Scientist: A methionine on one of the target's helices lies against several of the binder's side chains. The target is peptidoglycan recognition protein 2 from Deltocephalinae, and the binder is an 85-residue miniprotein.

Target: MVGLTRSQGPGSASEDPQMFVVTRKQWNAHPPGKKTRDLSLPVANIRFTHTGTSPCGTFDECKKTLKKIQFEHMDTLGHNDICHNFMIGGQGWVFEGRGWSHEPDMPSMYSEGNSQSLQIAYIGDFEDEAPPPELLKAAMEIVVYITRKRMIFHFFKGIHLN

Starting binder: MSLDDFLAQYFLWVFKETLPDKDPSNVEDIFISEEDTDDDDIFYQIVILQLKDPKSDIIYTFFIFINDEKMKVKIKLVDTEEEDV

Folding the sequences together gives this model.
Amino acid sequence: MVGLTRSQGPGSASEDPQMFVVTRKQWNAHPPGKKTRDLSLPVANIRFTHTGTSPCGTFDECKKTLKKIQFEHMDTLGHNDICHNFMIGGQGWVFEGRGWSHEPDMPSMYSEGNSQSLQIAYIGDFEDEAPPPELLKAAMEIVVYITRKRMIFHFFKGIHLN
Amino acid sequence: MSLDDFLAQYFLWVFKETLPDKDPSNVEDIFISEEDTDDDDIFYQIVILQLKDPKSDIIYTFFIFINDEKMKVKIKLVDTEEEDV
């Protein structure tokens, strides 16, 4: 059983967890092209990646960066929308990509979407180093949210690090 | 990076920030306990982290308490002298 699920039952909590999101409207996302495939909840996986771009420090920088990423994904790589469900940048802001309703894609031109997956991307280049703490905290808030809302089938029970 | 990898990354960071005199590379296991809530405690989830002393057979067990409503974290050492439990 996931660690956040039991006391209040599905869908009836008196104090449901909240997730604050910068909506597509707030960052001026371009509308999706064709309809992307619907995301089935609960998901089986959450995948964390990064955009491979410069990080953004201000709200305006993050918006500009996301618009460039969306353009690259749609116009250069041929996807129907920015590929990620959510993007995390700046001082720990969570930006709505495909949200809870649509499957992510890999930003590769020839990738198929991954059914039963949620994809979260840090805005920045974190191949060789971890994201800053404010981004890690925001990501953990999403994990807590999805777990408490029972939007993921499986919660981690143990990691052996040998 | 998978969810499991992220959780390890996150809780090792919490461990390092809370106990800077301990080396997180000595952590061997992280367990996330569900439904281990005390009614007199505000923490919702307990993460059990086991650190093995590289020079001995002593395993140190740390409890990390997470208040999931405010994301507040508290860590507590539950010391074990020998590996016999």
């Amino acid at each position: 059983m996931v660690g956040l699920t039991r006391s209040q039952g599905p869908g009836s909590a008196s104090e449901d967890p909240q997730m604050f999101v910068v909506t597509r409207k707030q960052w001026n996302a371009h509308p999706p092209g064709k309809k992307t495939r619907d995301l089935s909840l609960p998901v089986a996986n959450i995948r964390f990646t990064h955009t491979g771009t410069s990080p953004c420090g201000t709200f305006d920088e993050c918006k500009k960066t996301l618009k460039k990423i969306q353009f690259e994904h749609m116009d250069t790589l041929g996807h129907n929308d920015i590929c990620h469900n959510f993007m995390i940048g700046g001082q720990g802001w969570v930006f709505e990509g495909r949200g809870w309703s649509h499957e992510p894609d890999m930003p590769s031109m020839y990738s198929e979407g991954n059914s039963q997956s949620l994809q979260i991307a840090y805005i920045g280049d974190f191949e060789d180093e971890a994201p800053p703490p404010e981004l890690l905290k925001a990501a953990m808030e999403i994990v807590v949210y999805i777990t408490r809302k029972r939007m993921i089938f499986h919660f981690f029970k143990g990691i052996h690090l040998n | 990076m998978s969810l499991d990898d992220f959780l390890a990354q996150y809780f090792l960071w919490v461990f390092k920030e809370t106990l800077p005199d301990k080396d997180p590379s000595n952590v061997e296991d992280i367990f996330i306990s569900e439904e281990d809530t005390d009614d007199d405690d505000i923490f919702y989830q307990i993460v059990i982290l086991q650190l093995k002393d590289p020079k001995s057979d002593i395993i140190y067990t740390f409890f990390i308490f997470i208040n999931d409503e405010k994301m507040k974290v508290k860590i507590k050492l539950v010391d074990t002298e020998e590996e016999d439990v």

How do they meet?

Colleague: That methionine is M140. The binder's first helix covers it and the nearby target residues L136 and V143, while the binder's first strand pairs with the target's tail, K157 to L161. All structures and effects on binding here are computed, with no experimental test.

Scientist: What comes of E to I at positions 34 and 69?

Colleague: The predicted effect is neutral. Neither glutamate has a steady contact. I34, in the first strand, reaches the target's T147 and F156, but I69 finds no partner, the pose shifts, and the binder's Q45 leaves target F155. Gain and loss may cancel. The parent sequence, meaning the best design so far, stays.

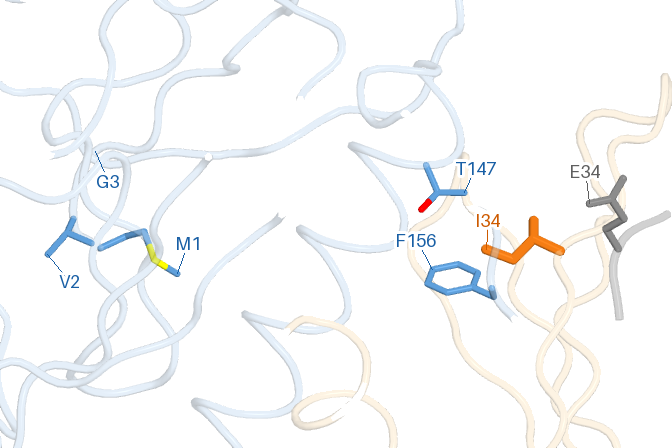
E to I at position 34, with the old side chain gray, the new one orange, and target residues, including T147 and F156, blue. In every panel, a dashed line is a polar contact in that particular model; some don't hold up in repeat predictions, and the text doesn't count them.

Scientist: And Y to R at position 10, in the first helix?

Colleague: Strongly negative, by prediction. Y10 rests on the target's L136 and M140, and with arginine no reliable complex emerges. A flexible, charged side chain probably suits that greasy surface poorly.

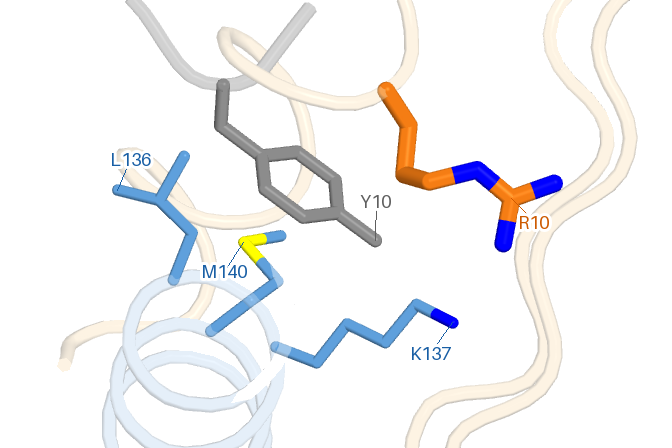
Y to R at position 10, beside target L136, K137 and M140.

Scientist: What about M to F at position 1?

Colleague: The predicted effect is sharply negative. M1 lies against target F48, and their backbones share a hydrogen bond. Phenylalanine leaves the binding mode uncertain. It is also hydrophobic, but its rigid ring may not fit where methionine can bend.

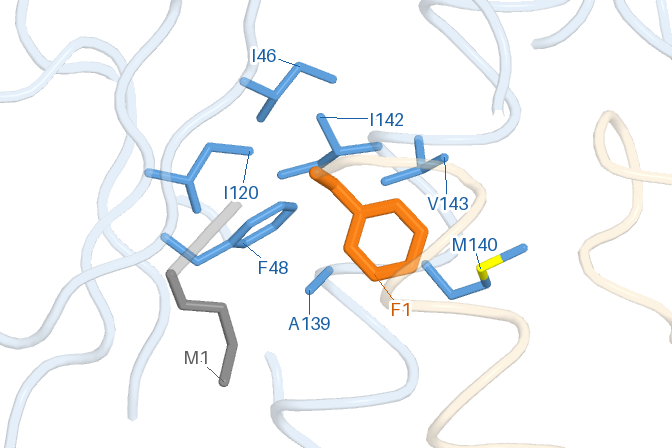
M to F at position 1, with target residues including I46, F48 and V143.

Scientist: Suppose we combine Y to I at position 10 with Y to W at position 44?

Colleague: That pair has a large negative predicted effect, with no dependable pose. Y44, in a loop, has no steady contact to lose, whereas Y10 covers target L136 and M140. Both replacements of Y10 fare badly, suggesting its ring matters, though W44 could share the blame here.

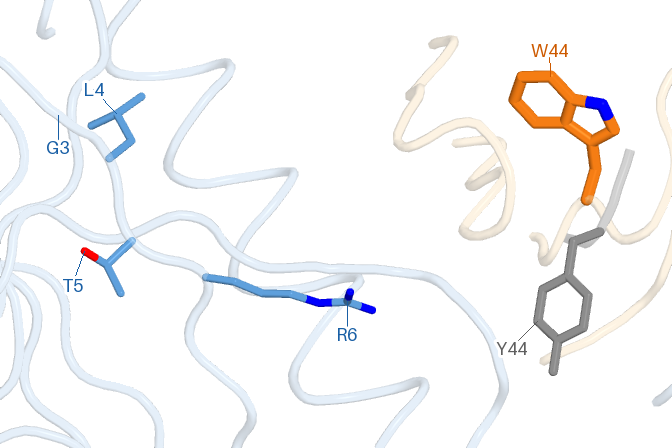
Y to W at position 44, near target G3, L4, T5 and R6.

Scientist: How does Q to L at position 9 fare?

Colleague: The prediction is heavily negative. Q9, in the first helix, touches target L136. Leucine would seem a natural partner, yet the complex cannot be modeled with confidence. The contacts don't explain why.

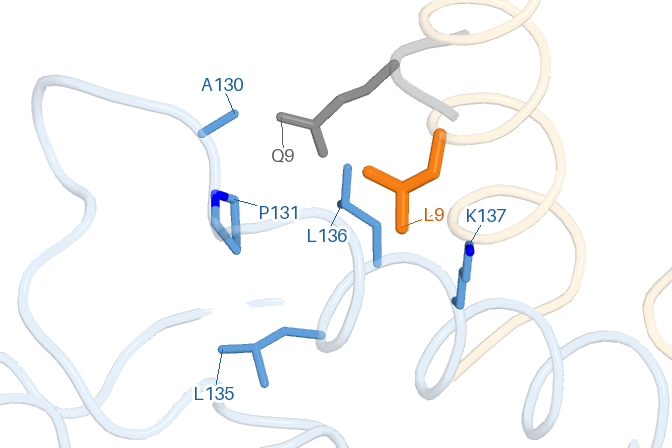
Q to L at position 9, with target residues including A130, P131 and L136.

Scientist: What happens with L to F at position 12 and Q to N at position 45?

Colleague: Together their predicted effect is negative. L12, in the first helix, loses target L161, and Q45, in the second strand, loses target F155. The pose shifts, bringing the binder's F11 onto target M140. The ring may fit poorly or asparagine may be too short, but this step can't separate them.

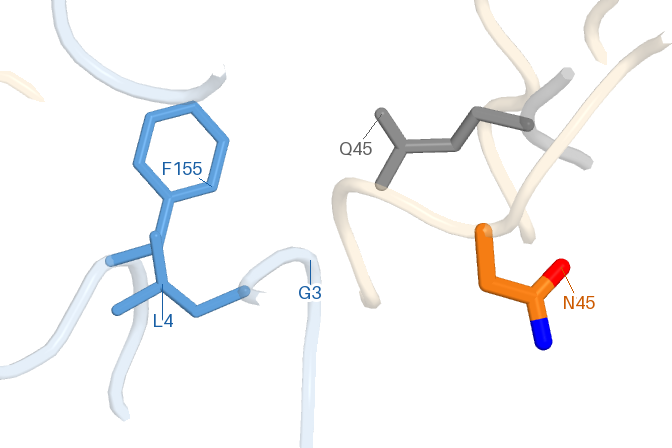
Q to N at position 45, near target G3, L4 and F155.

Scientist: And I to P at position 30?

Colleague: The predicted effect is severely negative, and no convincing pose remains. I30, in the first strand, makes a backbone hydrogen bond with target I159 and leans on L161. Proline lacks an amide hydrogen and distorts strands, so it probably disrupts that pairing.

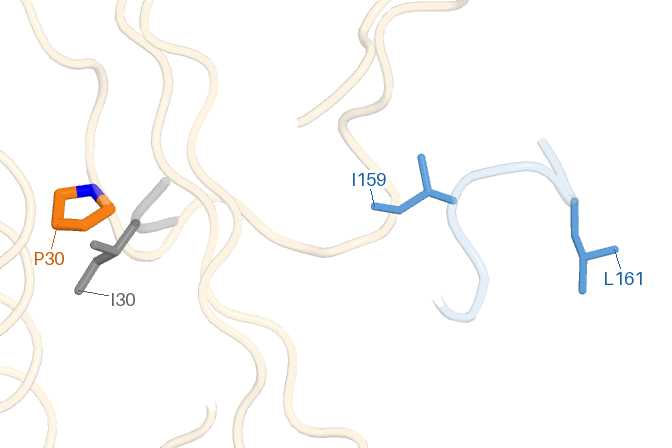
I to P at position 30, beside target I159 and L161.

Scientist: What about Q to W at position 45 with M to G at position 71?

Colleague: Here the predicted effect is positive. W45 trades glutamine's contact with target F155 for M140 and T147, while the loop residue at 71 gives up target M140 and V144. In the shifted pose, the binder's F43 meets target V144 and R148, and L7 meets K157, though I32 leaves F156. Glycine may make room for tryptophan's broad ring on the helix, but neither mutation is tested alone. Both enter the parent sequence.

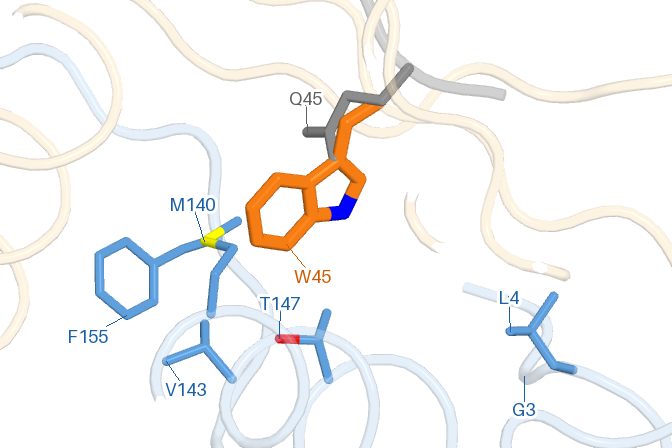
Q to W at position 45, with target residues including M140, T147 and F155.

Scientist: What does D to E at position 29 do?

Colleague: Its predicted effect is neutral, so D29 stays. Either acid at this first-strand position hydrogen-bonds to target H160. The binder's I32 and W45 gain contact with target F156, but the strand loses backbone bonds to K157 and H160, perhaps an even trade.

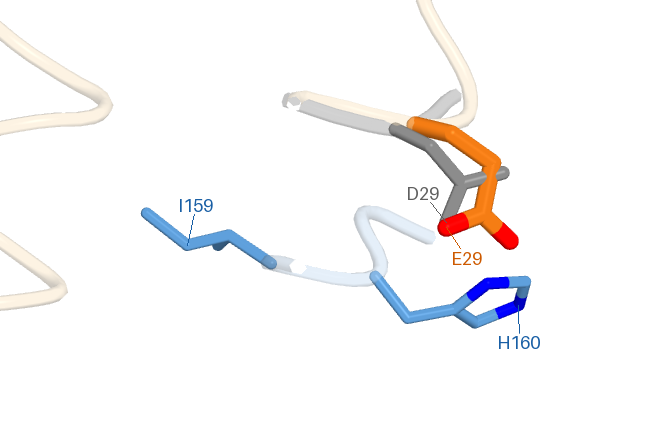
D to E at position 29, beside target I159 and H160.

Scientist: And D to E at position 68?

Colleague: That comes out positive in the prediction. D68, in the third strand, forms a salt bridge with target R148. Glutamate keeps it and also touches V144, while the binder's V73 settles against target M140, E141 and V144, and L7 leaves K157. The extra methylene may let the charges pair while the neighboring strand sits closer. E68 joins the parent sequence.

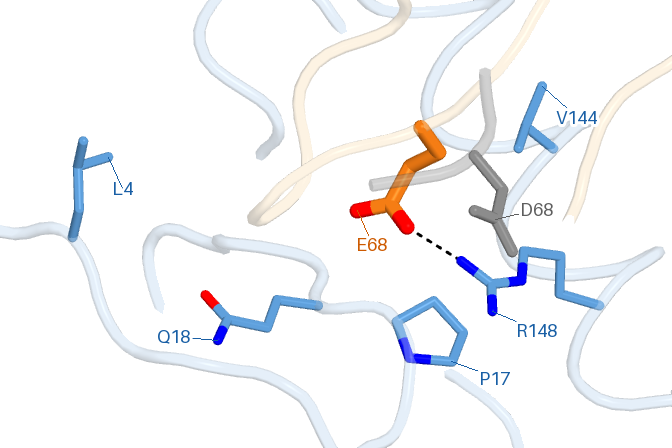
D to E at position 68, with target residues including V144 and R148.

Scientist: How about F to S at position 6 and A to Q at position 8, both in the first helix?

Colleague: The predicted effect is strongly negative. F6 nestles among the target's F48, A139, M140 and V143. Serine keeps only F48 of these and hydrogen-bonds to Y122. Q8 rests on target L161, which alanine only grazes. The binder's L3 also loses its backbone bond to target I46. Removing the ring from a hydrophobic pocket is the likelier cause, although Q8 may contribute.

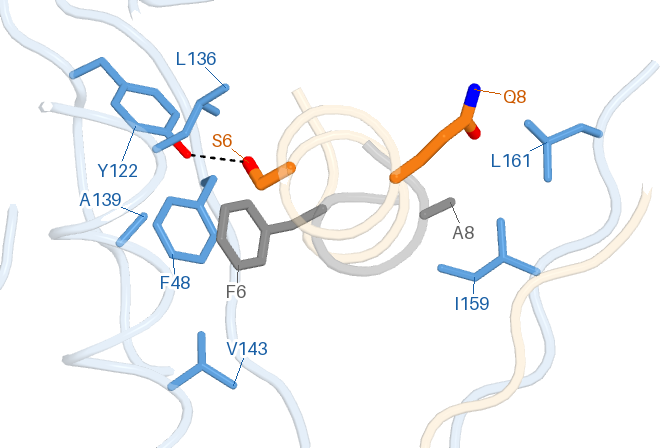
F to S at position 6 and A to Q at position 8, with target residues including F48, Y122, V143 and L161.

Scientist: What follows from K to E at position 76?

Colleague: A neutral predicted effect, so it isn't kept. Neither residue at this fourth-strand position steadily touches the target, which probably explains why reversing the charge matters little.

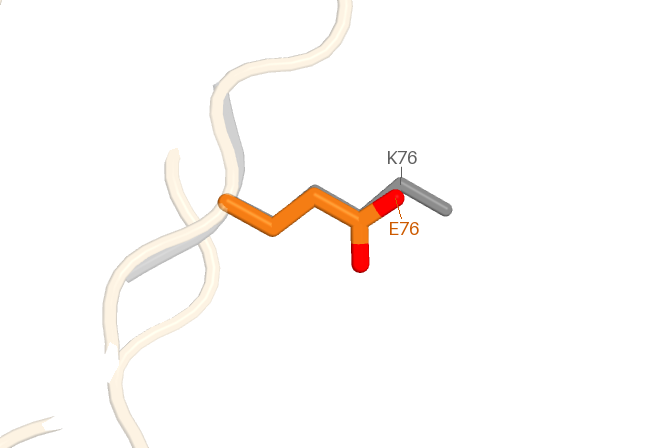
K to E at position 76, with no target residue near enough to draw.

Scientist: And E to K at position 68?

Colleague: The prediction is negative, so E68 remains. Lysine gives up the salt bridge with target R148 and the contact with V144, touching P17 instead. The binder's E34 and D36 pair with R148, but V73 loses target M140. With aspartate, glutamate and lysine compared, this position seems to favor an acid with some reach.

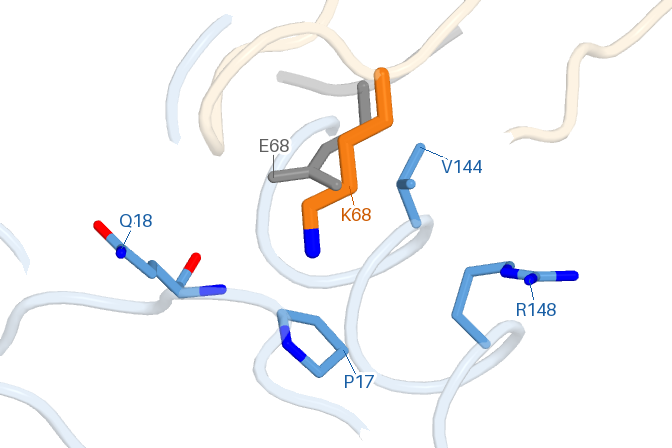
E to K at position 68, near target P17, Q18, V144 and R148.

Scientist: What about D to E at position 41?

Colleague: The predicted effect is essentially nil, and the parent sequence stands. D41, in a loop, sits near the like-charged target E15, while E41 has no steady contact. The binder's Y44 takes over target V144 and R148 from F43. That possible repulsion apparently costs little.

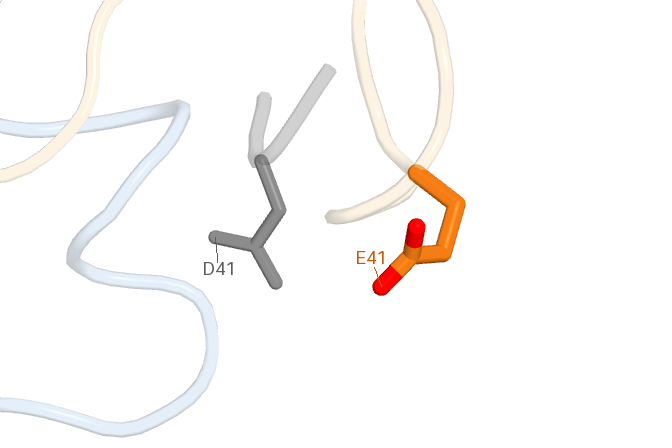
D to E at position 41, with no target residue close enough to show.

Scientist: And F to Y at position 6?

Colleague: Neutral, as predicted effects go, so F6 stays. Tyrosine keeps phenylalanine's contacts, adds target L136, and hydrogen-bonds to the backbone of L136 and M140. Burying a hydroxyl costs its bonds to water, which may offset the gain.

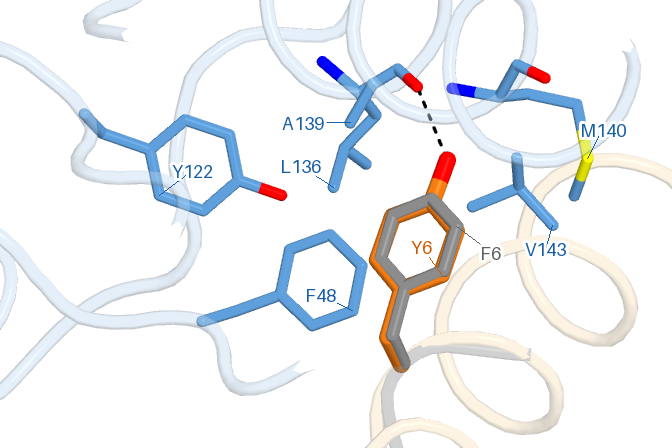
F to Y at position 6, among target F48, Y122, L136, A139, M140 and V143.

Scientist: Which design comes out best overall?

Colleague: The one with Q to W at position 45, M to G at position 71 and D to E at position 68. It is predicted to bind far better than the start, with a confidently modeled interface.

Its sequence is: MSLDDFLAQYFLWVFKETLPDKDPSNVEDIFISEEDTDDDDIFYWIVILQLKDPKSDIIYTFFIFINEEKGKVKIKLVDTEEEDV

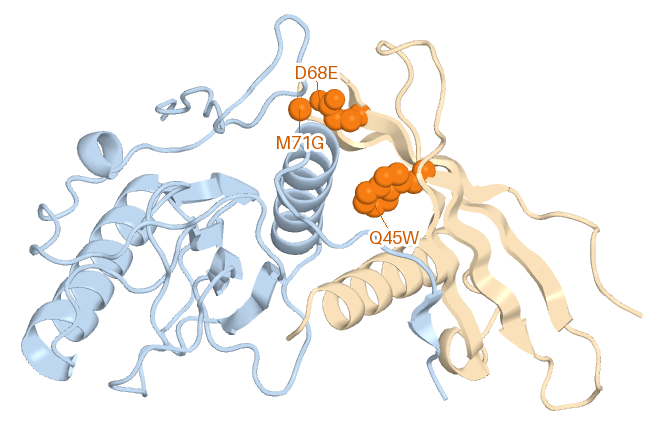
The final complex, with the target pale blue, the binder pale orange, and side chains that differ from the start as orange spheres.

Scientist: So what does this target want from a binder?

Colleague: The predictions favor hydrophobic cover for the target's F48, L136, M140, V143 and V144. On the binder, that means flexible methionine at 1, leucine at 3, phenylalanine or tyrosine at 6, tyrosine at 10, and tryptophan at 45 together with glycine at 71. They also favor keeping Q9, an intact strand around I30 along the target's tail, an acid at 29 for target H160, and glutamate at 68 for target R148. They argue against proline in that strand, a ring at 1, arginine at 10, lysine at 68 and, less certainly, a small polar residue at 6.